The target is a DUF6306 domain-containing protein from bacteria.

Target sequence: MIDRMQALLEAERAGVQCLAAMADGTPAGEKKDFLVFLRDDEGRFCGGLYRLIQARGGTPTDKVGAFVEKVLALPGEAERLALLIKGQAWVVRKIDEIPPAEMNPEEKAFFADMKEAHVVNIEACRKYLPAAG

Starting binder, a 74-residue minibinder: MSAEEYLEQLRSSIEVLVEYVSARIPYRMEQFVESGGSEEDYRELIDGIGRLLGRFVAFVMYLIRRTLRRIAGL

No experiment stands behind what follows: the structures and the binding outcomes alike are computational predictions.

Begin with S12R/E19L, two replacements on the binder's helix 1. S12 rests against the target's E30, while E19 forms a salt bridge with the target's K127 and both hydrogen-bonds to and packs against Y128. Applied to this binder, S12R/E19L is predicted to yield a tighter binder of the target, so R12 and L19 enter the parent sequence. R12 keeps the contact with E30 and adds a salt bridge to it, a natural match of opposite charges. L19 still packs on Y128 but gives up both polar contacts, so the arginine is the likelier source of the gain, though the pair is not separated here.

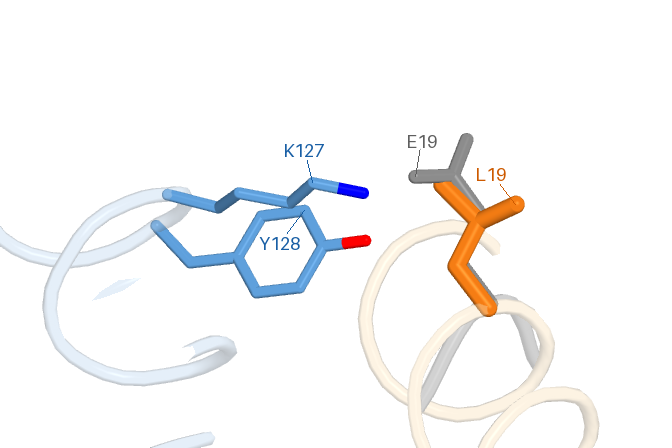
E19L, with the old side chain in gray, the new one in orange, and the target's K127 and Y128 in blue. Here and below, any dashes link polar atoms that lie close in one sampled model; a bond that most other predictions lack is treated as absent in the text.

Next comes S13E/R55M/R66A. On helix 1, S13 packs on the target's E30 and D33 and hydrogen-bonds to D33. On helix 2, R55 forms a salt bridge with D41 and lies along R44, and R66 forms a salt bridge with D33. The mutant is annotated, by prediction, as strongly affinity-lowering, and the parent sequence stands. The model no longer places the binder dependably, so there are no new contacts to read. A plausible reason is charge: the mutant adds an acid near acidic residues and removes two bases that paired with acids.

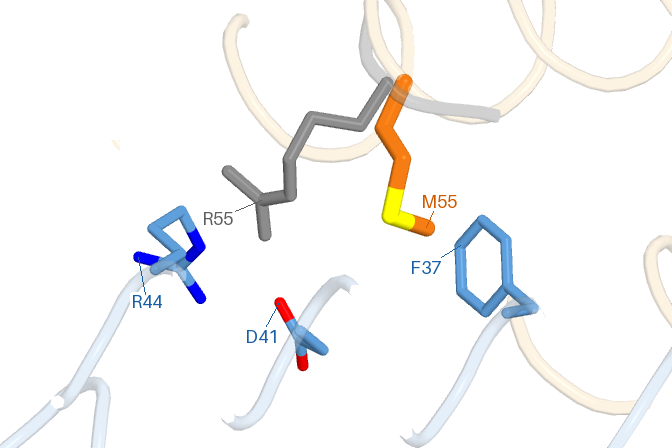
R55M laid onto the parent's pose, near the target's F37, D41 and R44.

The mutant R12S/L19E/E44M restores the original residues at 12 and 19 and adds a replacement on helix 2. In the parent, R12 pairs with the target's E30, L19 packs on Y128, and E44 packs on A109. Mutant against parent sequence, as computed: far worse, and nothing is carried forward. No trustworthy arrangement of the two proteins emerges. Losing the R12 salt bridge may contribute, but the contacts cannot say which replacement matters most.

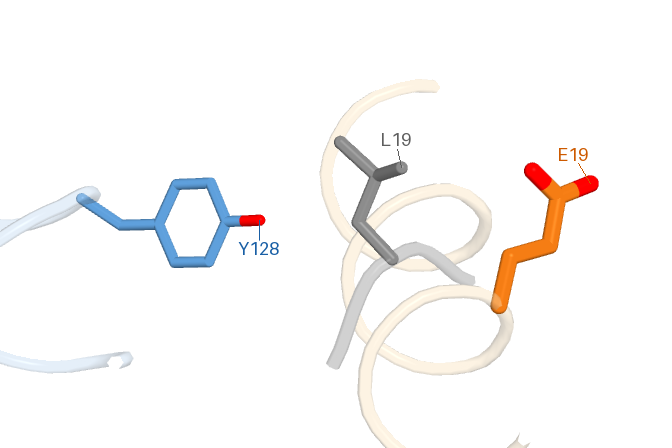
L19E laid onto the parent's pose, beside the target's Y128.

R12I/Y20R again removes the arginine that pairs with the target's E30. It also changes Y20, a helix 1 residue that packs among F34, F37, L38, V120, N121 and A124 of the target and hydrogen-bonds to N121. In the predictions this mutant behaves as a badly compromised binder, and the parent sequence is kept. Its placement on the target is too uncertain to interpret. The likely problem at 20 is a charged side chain where the surroundings are largely greasy, while isoleucine at 12 cannot pair with an acid.

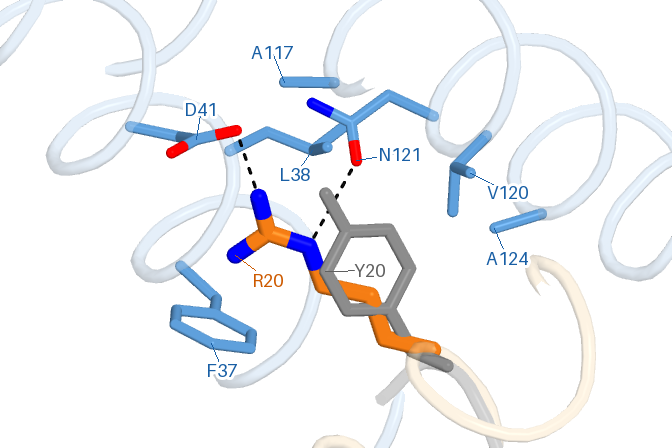
Y20R and the surrounding target residues F37, L38, D41, A117, V120, N121 and A124.

Y20L/A23M/L63H/R66S tries a greasy replacement for the same tyrosine. A23, one helical turn along, only grazes the target's V120; on helix 2, L63 packs on D33 and R66 forms a salt bridge with D33. Applied to this binder, the four replacements are predicted to yield a far looser binder of the target, and the parent sequence remains. Here the contacts can be read. L20 keeps F34, F37 and L38 but loses V120, N121 and A124. M23 gains packing on V120, E123 and A124, H63 adds a hydrogen bond to D33, and Q9 now packs on G29. S66 has no lasting contact. The gains evidently do not compensate, perhaps because the tyrosine's hydrogen bond and the arginine's salt bridge are both gone.

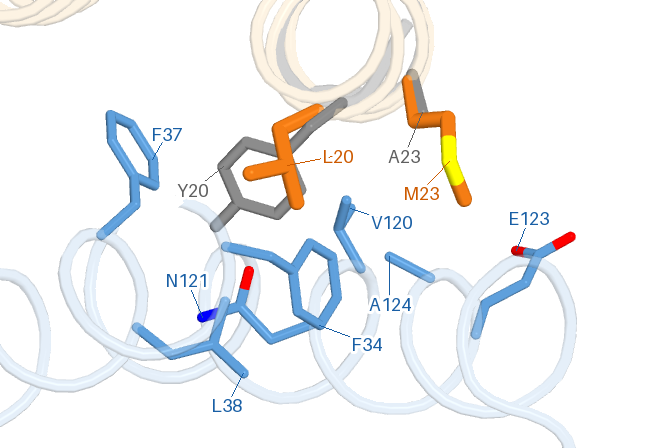
Y20L and A23M among the target's F34, F37, L38, V120, N121, E123 and A124.

R12N/L17K/Y20L/R28G changes four contact residues on helix 1. R12 pairs with the target's E30, L17 packs on F37, Y20 fills the largely greasy site just described, and R28 forms salt bridges with D113 and E116. The mutant is annotated as strongly affinity-lowering, again by prediction, and the parent sequence does not change. No reliable pose survives. Two arginines that met acids are gone, and a lysine replaces a leucine beside a phenylalanine; any of these could hurt, and the mutant does not separate them.

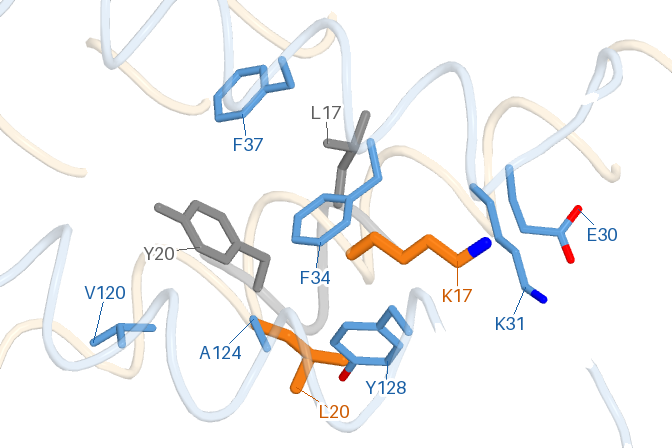
L17K and Y20L laid onto the parent's pose, near the target's E30, K31, F34, F37, V120, A124 and Y128.

With Q9R/E30Q/Y62K, attention moves to the edges. Q9, on helix 1, just brushes the target's A28. The binder's own E30 and its Y62, on helix 2, have no steady contact. Mutant against parent sequence, as computed: better, so R9, Q30 and K62 are carried forward. R9 now packs on A28, and K62 comes close to the target's D40. All three replacements make the binder more positive, which may suit the acidic patches of this surface, but the visible contacts are modest and no single replacement can claim the gain.

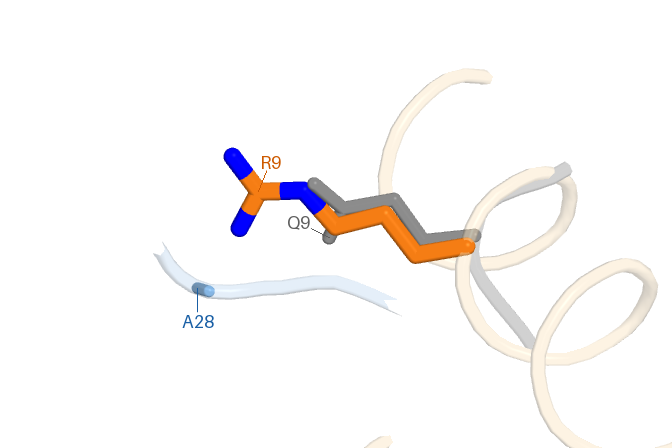
Q9R beside the target's A28.

L19E/Y42M returns to position 19, where L19 packs on the target's Y128. Y42, on helix 2, touches nothing steadily. In the predictions this mutant behaves as a binder equivalent to the parent sequence, which is retained. E19 regains the salt bridge with K127 and the hydrogen bond to Y128 while still packing on that tyrosine. Greasy packing and polar pairing therefore look like comparable solutions at this spot.

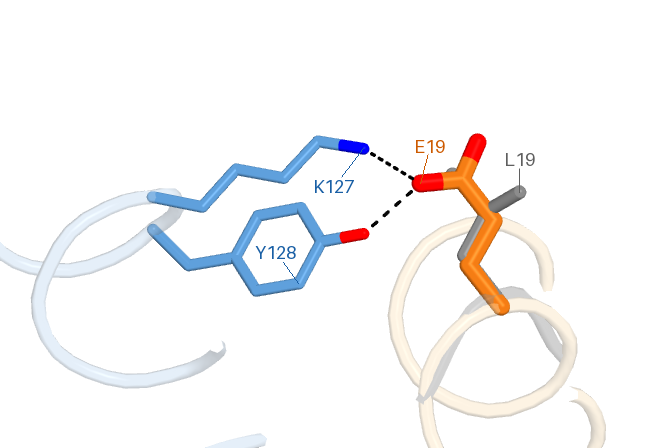
L19E beside the target's K127 and Y128.

R24E/K62R reverses a charge in the middle of helix 1. R24 forms salt bridges with the target's D41, D113 and E116 and packs on E116, A117 and V120, even though the target's R44 is nearby. K62 only grazes D40. Applied to this binder, the pair is predicted to yield a far looser binder, and the parent sequence stays. The modelled complex loses its defined arrangement. Since K62R preserves its charge, the likelier cause is R24E, which sets an acid against three others.

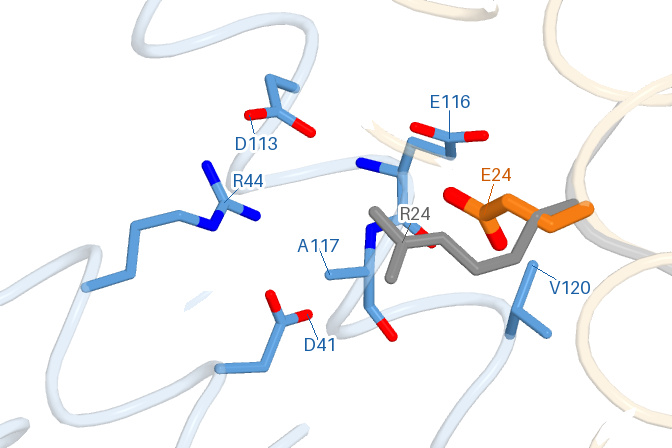
R24E laid onto the parent's pose, near the target's D41, R44, D113, E116, A117 and V120.

S13A/L17Y/E40R/E44R spans both helices. S13 packs on the target's E30 and D33 and hydrogen-bonds to D33; L17 packs on F34 and F37; E40 skims P105; E44 packs on A109. The mutant is annotated as strongly affinity-lowering in the predictions, and none of it is kept. The pose is not dependable. Alanine cannot make the serine's side-chain hydrogen bond, and tyrosine is bulkier than leucine, but with four replacements the blame stays shared.

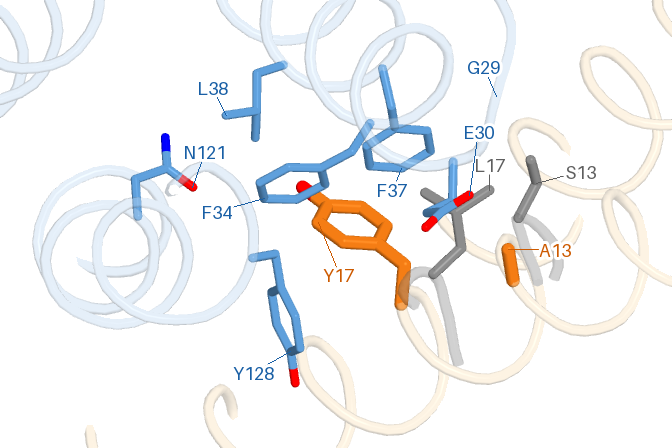
S13A and L17Y laid onto the parent's pose, near the target's G29, E30, F34, F37, L38, N121 and Y128.

S13V/L17G revisits two of those positions, with the same parent contacts: S13 on E30 and D33, L17 on F34 and F37. Mutant against parent sequence, as computed: far worse, so the parent sequence persists. Again the binder finds no clear seat. Valine offers no polar group to D33, and glycine has no side chain to pack on the phenylalanines; glycine also tends to loosen helices. Either could be responsible.

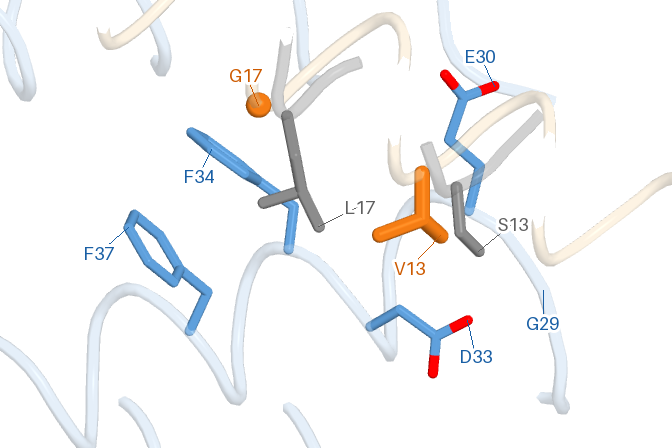
S13V and L17G near the target's G29, E30, D33, F34 and F37.

V18A/L19E/P26Q/R70Q brings glutamate back to position 19, in place of the leucine on the target's Y128. V18 and P26 on helix 1 and R70 on helix 2 have no steady contact with the target. In the predictions this mutant behaves as an improved binder, and A18, E19, Q26 and Q70 join the parent sequence. E19 again pairs with K127 and hydrogen-bonds to Y128. Because this same replacement looked neutral alongside Y42M, it does not obviously explain the gain. Removing a proline from a helix could help the binder hold its shape, but the contacts do not show this.

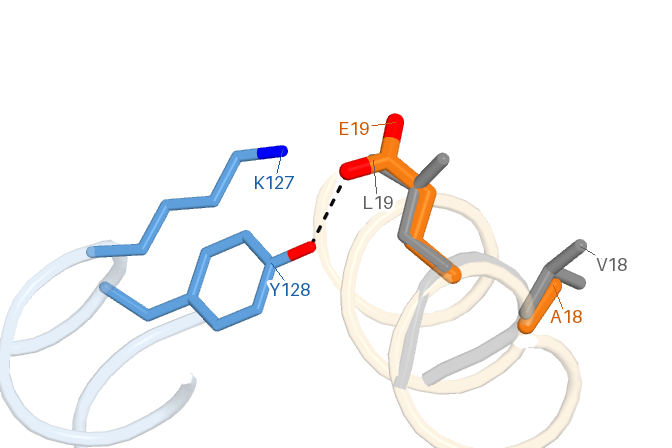
V18A and L19E, with the target's K127 and Y128.

R9Q/R12S/Y42R/G50S takes both outer arginines off helix 1. R9 packs on the target's A28, and R12 packs on and pairs with E30. Y42 and G50, on helix 2, touch nothing steadily. Applied to this binder, the set is predicted to yield a binder equivalent to the parent sequence, which is retained. Q9 brushes A28 and G29, and S12 packs on E30 and hydrogen-bonds to it. A small polar residue may be enough at 12 when the rest of the interface is intact.

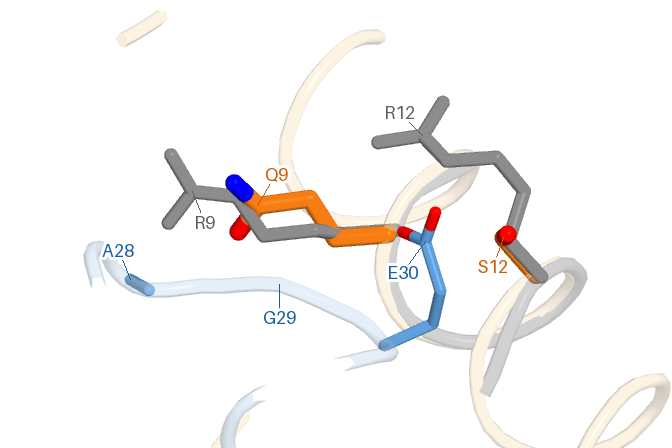
R9Q and R12S near the target's A28, G29 and E30.

R9Q/R12S/G73R repeats those two replacements, removing the same contacts with A28 and E30, and adds a change in the loop at the binder's end, where G73 is clear of the target. The mutant is annotated as affinity-preserving by prediction, and the parent sequence stays. Q9 now hydrogen-bonds to the backbone of A28, and S12 hydrogen-bonds to E30. Polar contacts plausibly stand in for the lost charge, while R73 reaches nothing.

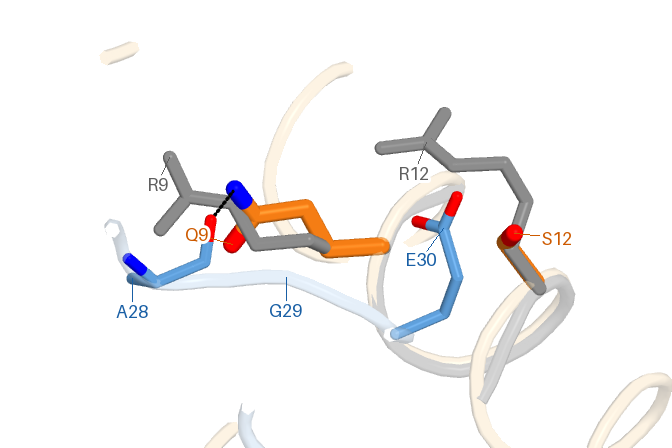
R9Q and R12S near the target's A28, G29 and E30, from the mutant that also carries G73R.

A23Y/R24K/R28Y works along one stretch of helix 1. A23 grazes the target's V120, R24 pairs with D41, D113 and E116, and R28 pairs with D113 and E116. Mutant against parent sequence, as computed: far worse, and the parent sequence holds. K24 keeps only the salt bridge to D41 and its packing on V120. Y28 packs on E116 without a charge to offer, and Y23 packs on V120 and E123. E19 gains packing on Y128, while Y20 loses V120. The likely cost is the lost pairing with D113 and E116.

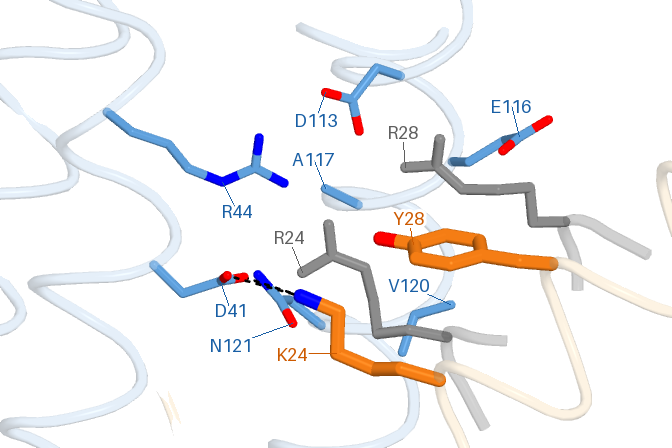
R24K and R28Y near the target's D41, R44, D113, E116, A117, V120 and N121.

A23M/R55Q/F56Y/K62Y changes A23, which grazes the target's V120, and three helix 2 residues: R55, paired with D41 and packed on R44; F56, just touching F37; and K62, free of steady contact. In the predictions this mutant behaves as a binder equivalent to the parent sequence, which is kept. M23 packs on V120, E123 and A124, Q55 hydrogen-bonds to D41 and R44, and Y56 touches F37 as lightly as before. R24 loses its salt bridge with D113, but the binder's R51 gains one. These exchanges may roughly balance.

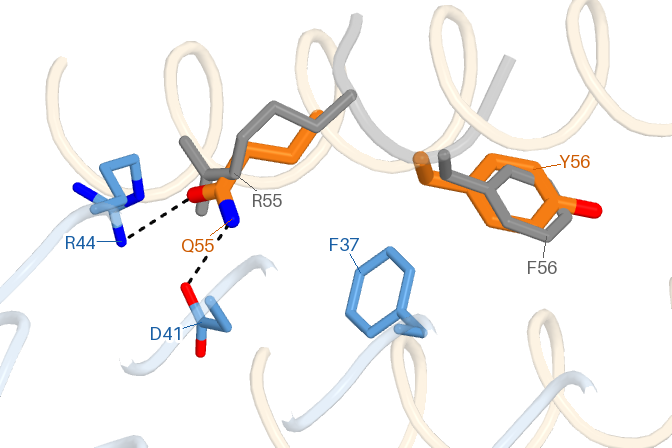
R55Q and F56Y near the target's F37, D41 and R44.

R12E/R24E/R28Y/E44V removes three arginines from helix 1: R12, paired with the target's E30; R24, paired with D41, D113 and E116; and R28, paired with D113 and E116. On helix 2, E44 packs on A109. Applied to this binder, the four replacements are predicted to yield a far looser binder, so the parent sequence is unchanged. No settled pose remains. Two new acids facing acidic residues probably repel the target, though the individual shares are unknown.

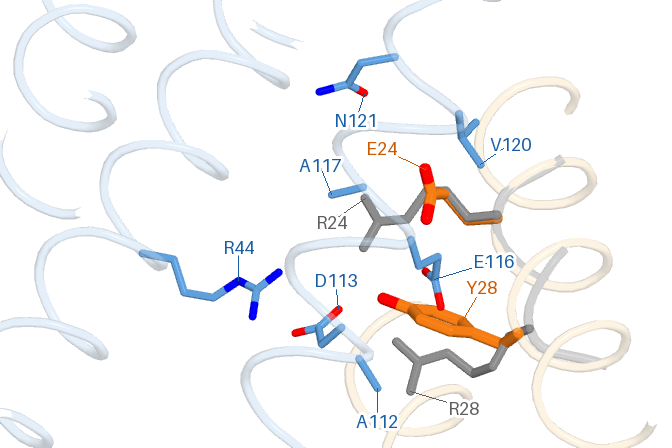
R24E and R28Y laid onto the parent's pose, near the target's R44, A112, D113, E116, A117, V120 and N121.

V16P/R24K/R66N combines a proline with two losses of arginine. V16, on helix 1, packs on the target's E30, F34 and Y128; R24 pairs with D41, D113 and E116; R66, on helix 2, pairs with D33. The mutant is annotated as strongly affinity-lowering by prediction, and the parent sequence remains. P16 keeps only Y128, K24 keeps its packing but only the D41 salt bridge, and N66 has no steady contact. Proline commonly disrupts helices, so it may add to the lost pairing.

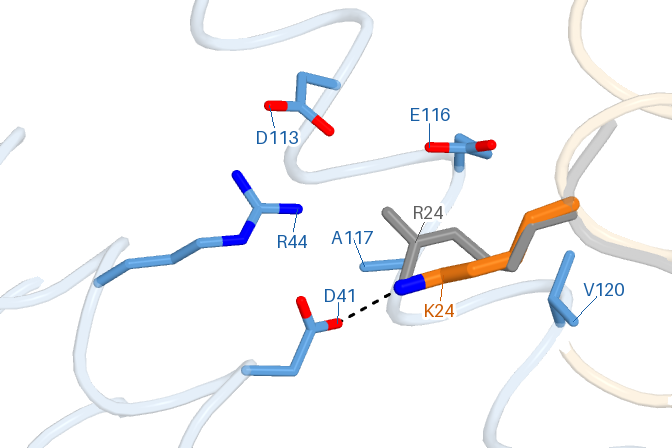
R24K near the target's D41, R44, D113, E116, A117 and V120.

E44M/K62E changes two helix 2 residues: E44, which packs on the target's A109, and K62, which has no steady contact. Mutant against parent sequence, as computed: equivalent, so the parent sequence is kept. M44 spreads over K108, A109 and A112, and R51 again takes up D113 as R24 lets go of it. The extra greasy contact brings no predicted gain, perhaps because the interface is already satisfied here.

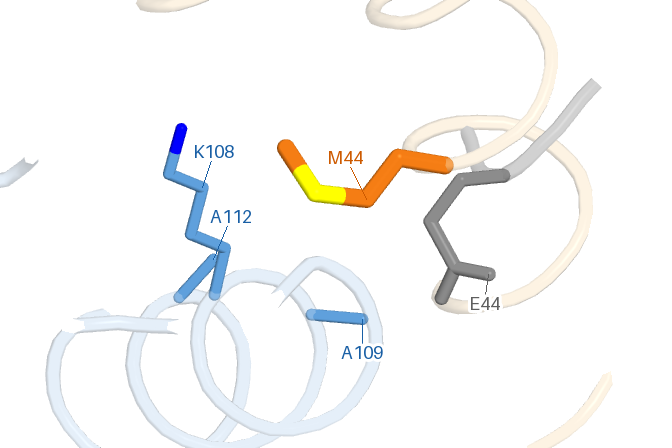
E44M near the target's K108, A109 and A112.

The best design is therefore the parent sequence that emerged from V18A/L19E/P26Q/R70Q, which also carries Q9R, S12R, E30Q and Y62K. It is predicted to bind far better than the starting binder.

Final binder: MSAEEYLERLRRSIEVLAEYVSARIQYRMQQFVESGGSEEDYRELIDGIGRLLGRFVAFVMKLIRRTLRQIAGL

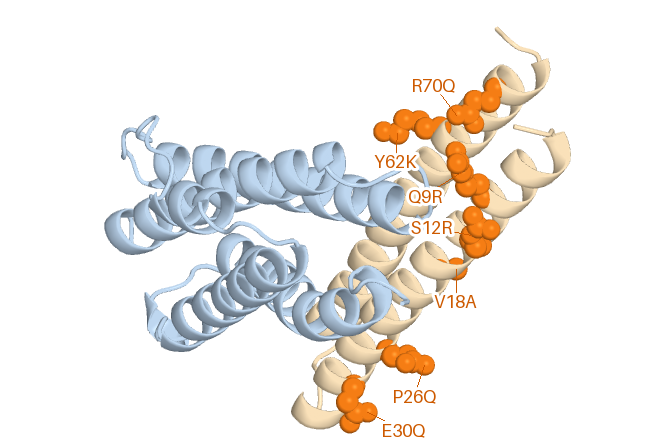
The whole final complex, with the target in pale blue, the binder in pale orange, and the side chains that differ from the start as orange spheres.

What does this target want from a binder? The predictions favor a helix 1 with a greasy stripe flanked by positive charge. Y20 sits at its center, and both leucine and arginine there accompany large losses. L17 and V16 support it against F34 and the residues around it; lysine, tyrosine and glycine at 17, and proline at 16, all appear in much weaker mutants. R24 and R28 answer the acids D41, D113 and E116, and even lysine at 24 appears only in poor company. On helix 2, R66 answers D33, and every mutant that removes it fares far worse. S13 is best left small and polar. Since these replacements always arrive with others, each lesson is a strong hint, not a proof.

Other positions are more forgiving. Position 12 favors arginine but can accept serine, and 19 accepts leucine or glutamate. Glutamine can serve at 9 and 55, and methionine at 23 or 44, at least in some settings. Above all, the predictions favor avoiding new acids opposite the target's acidic residues, charge within the greasy stripe, and proline or glycine within the contacting helix.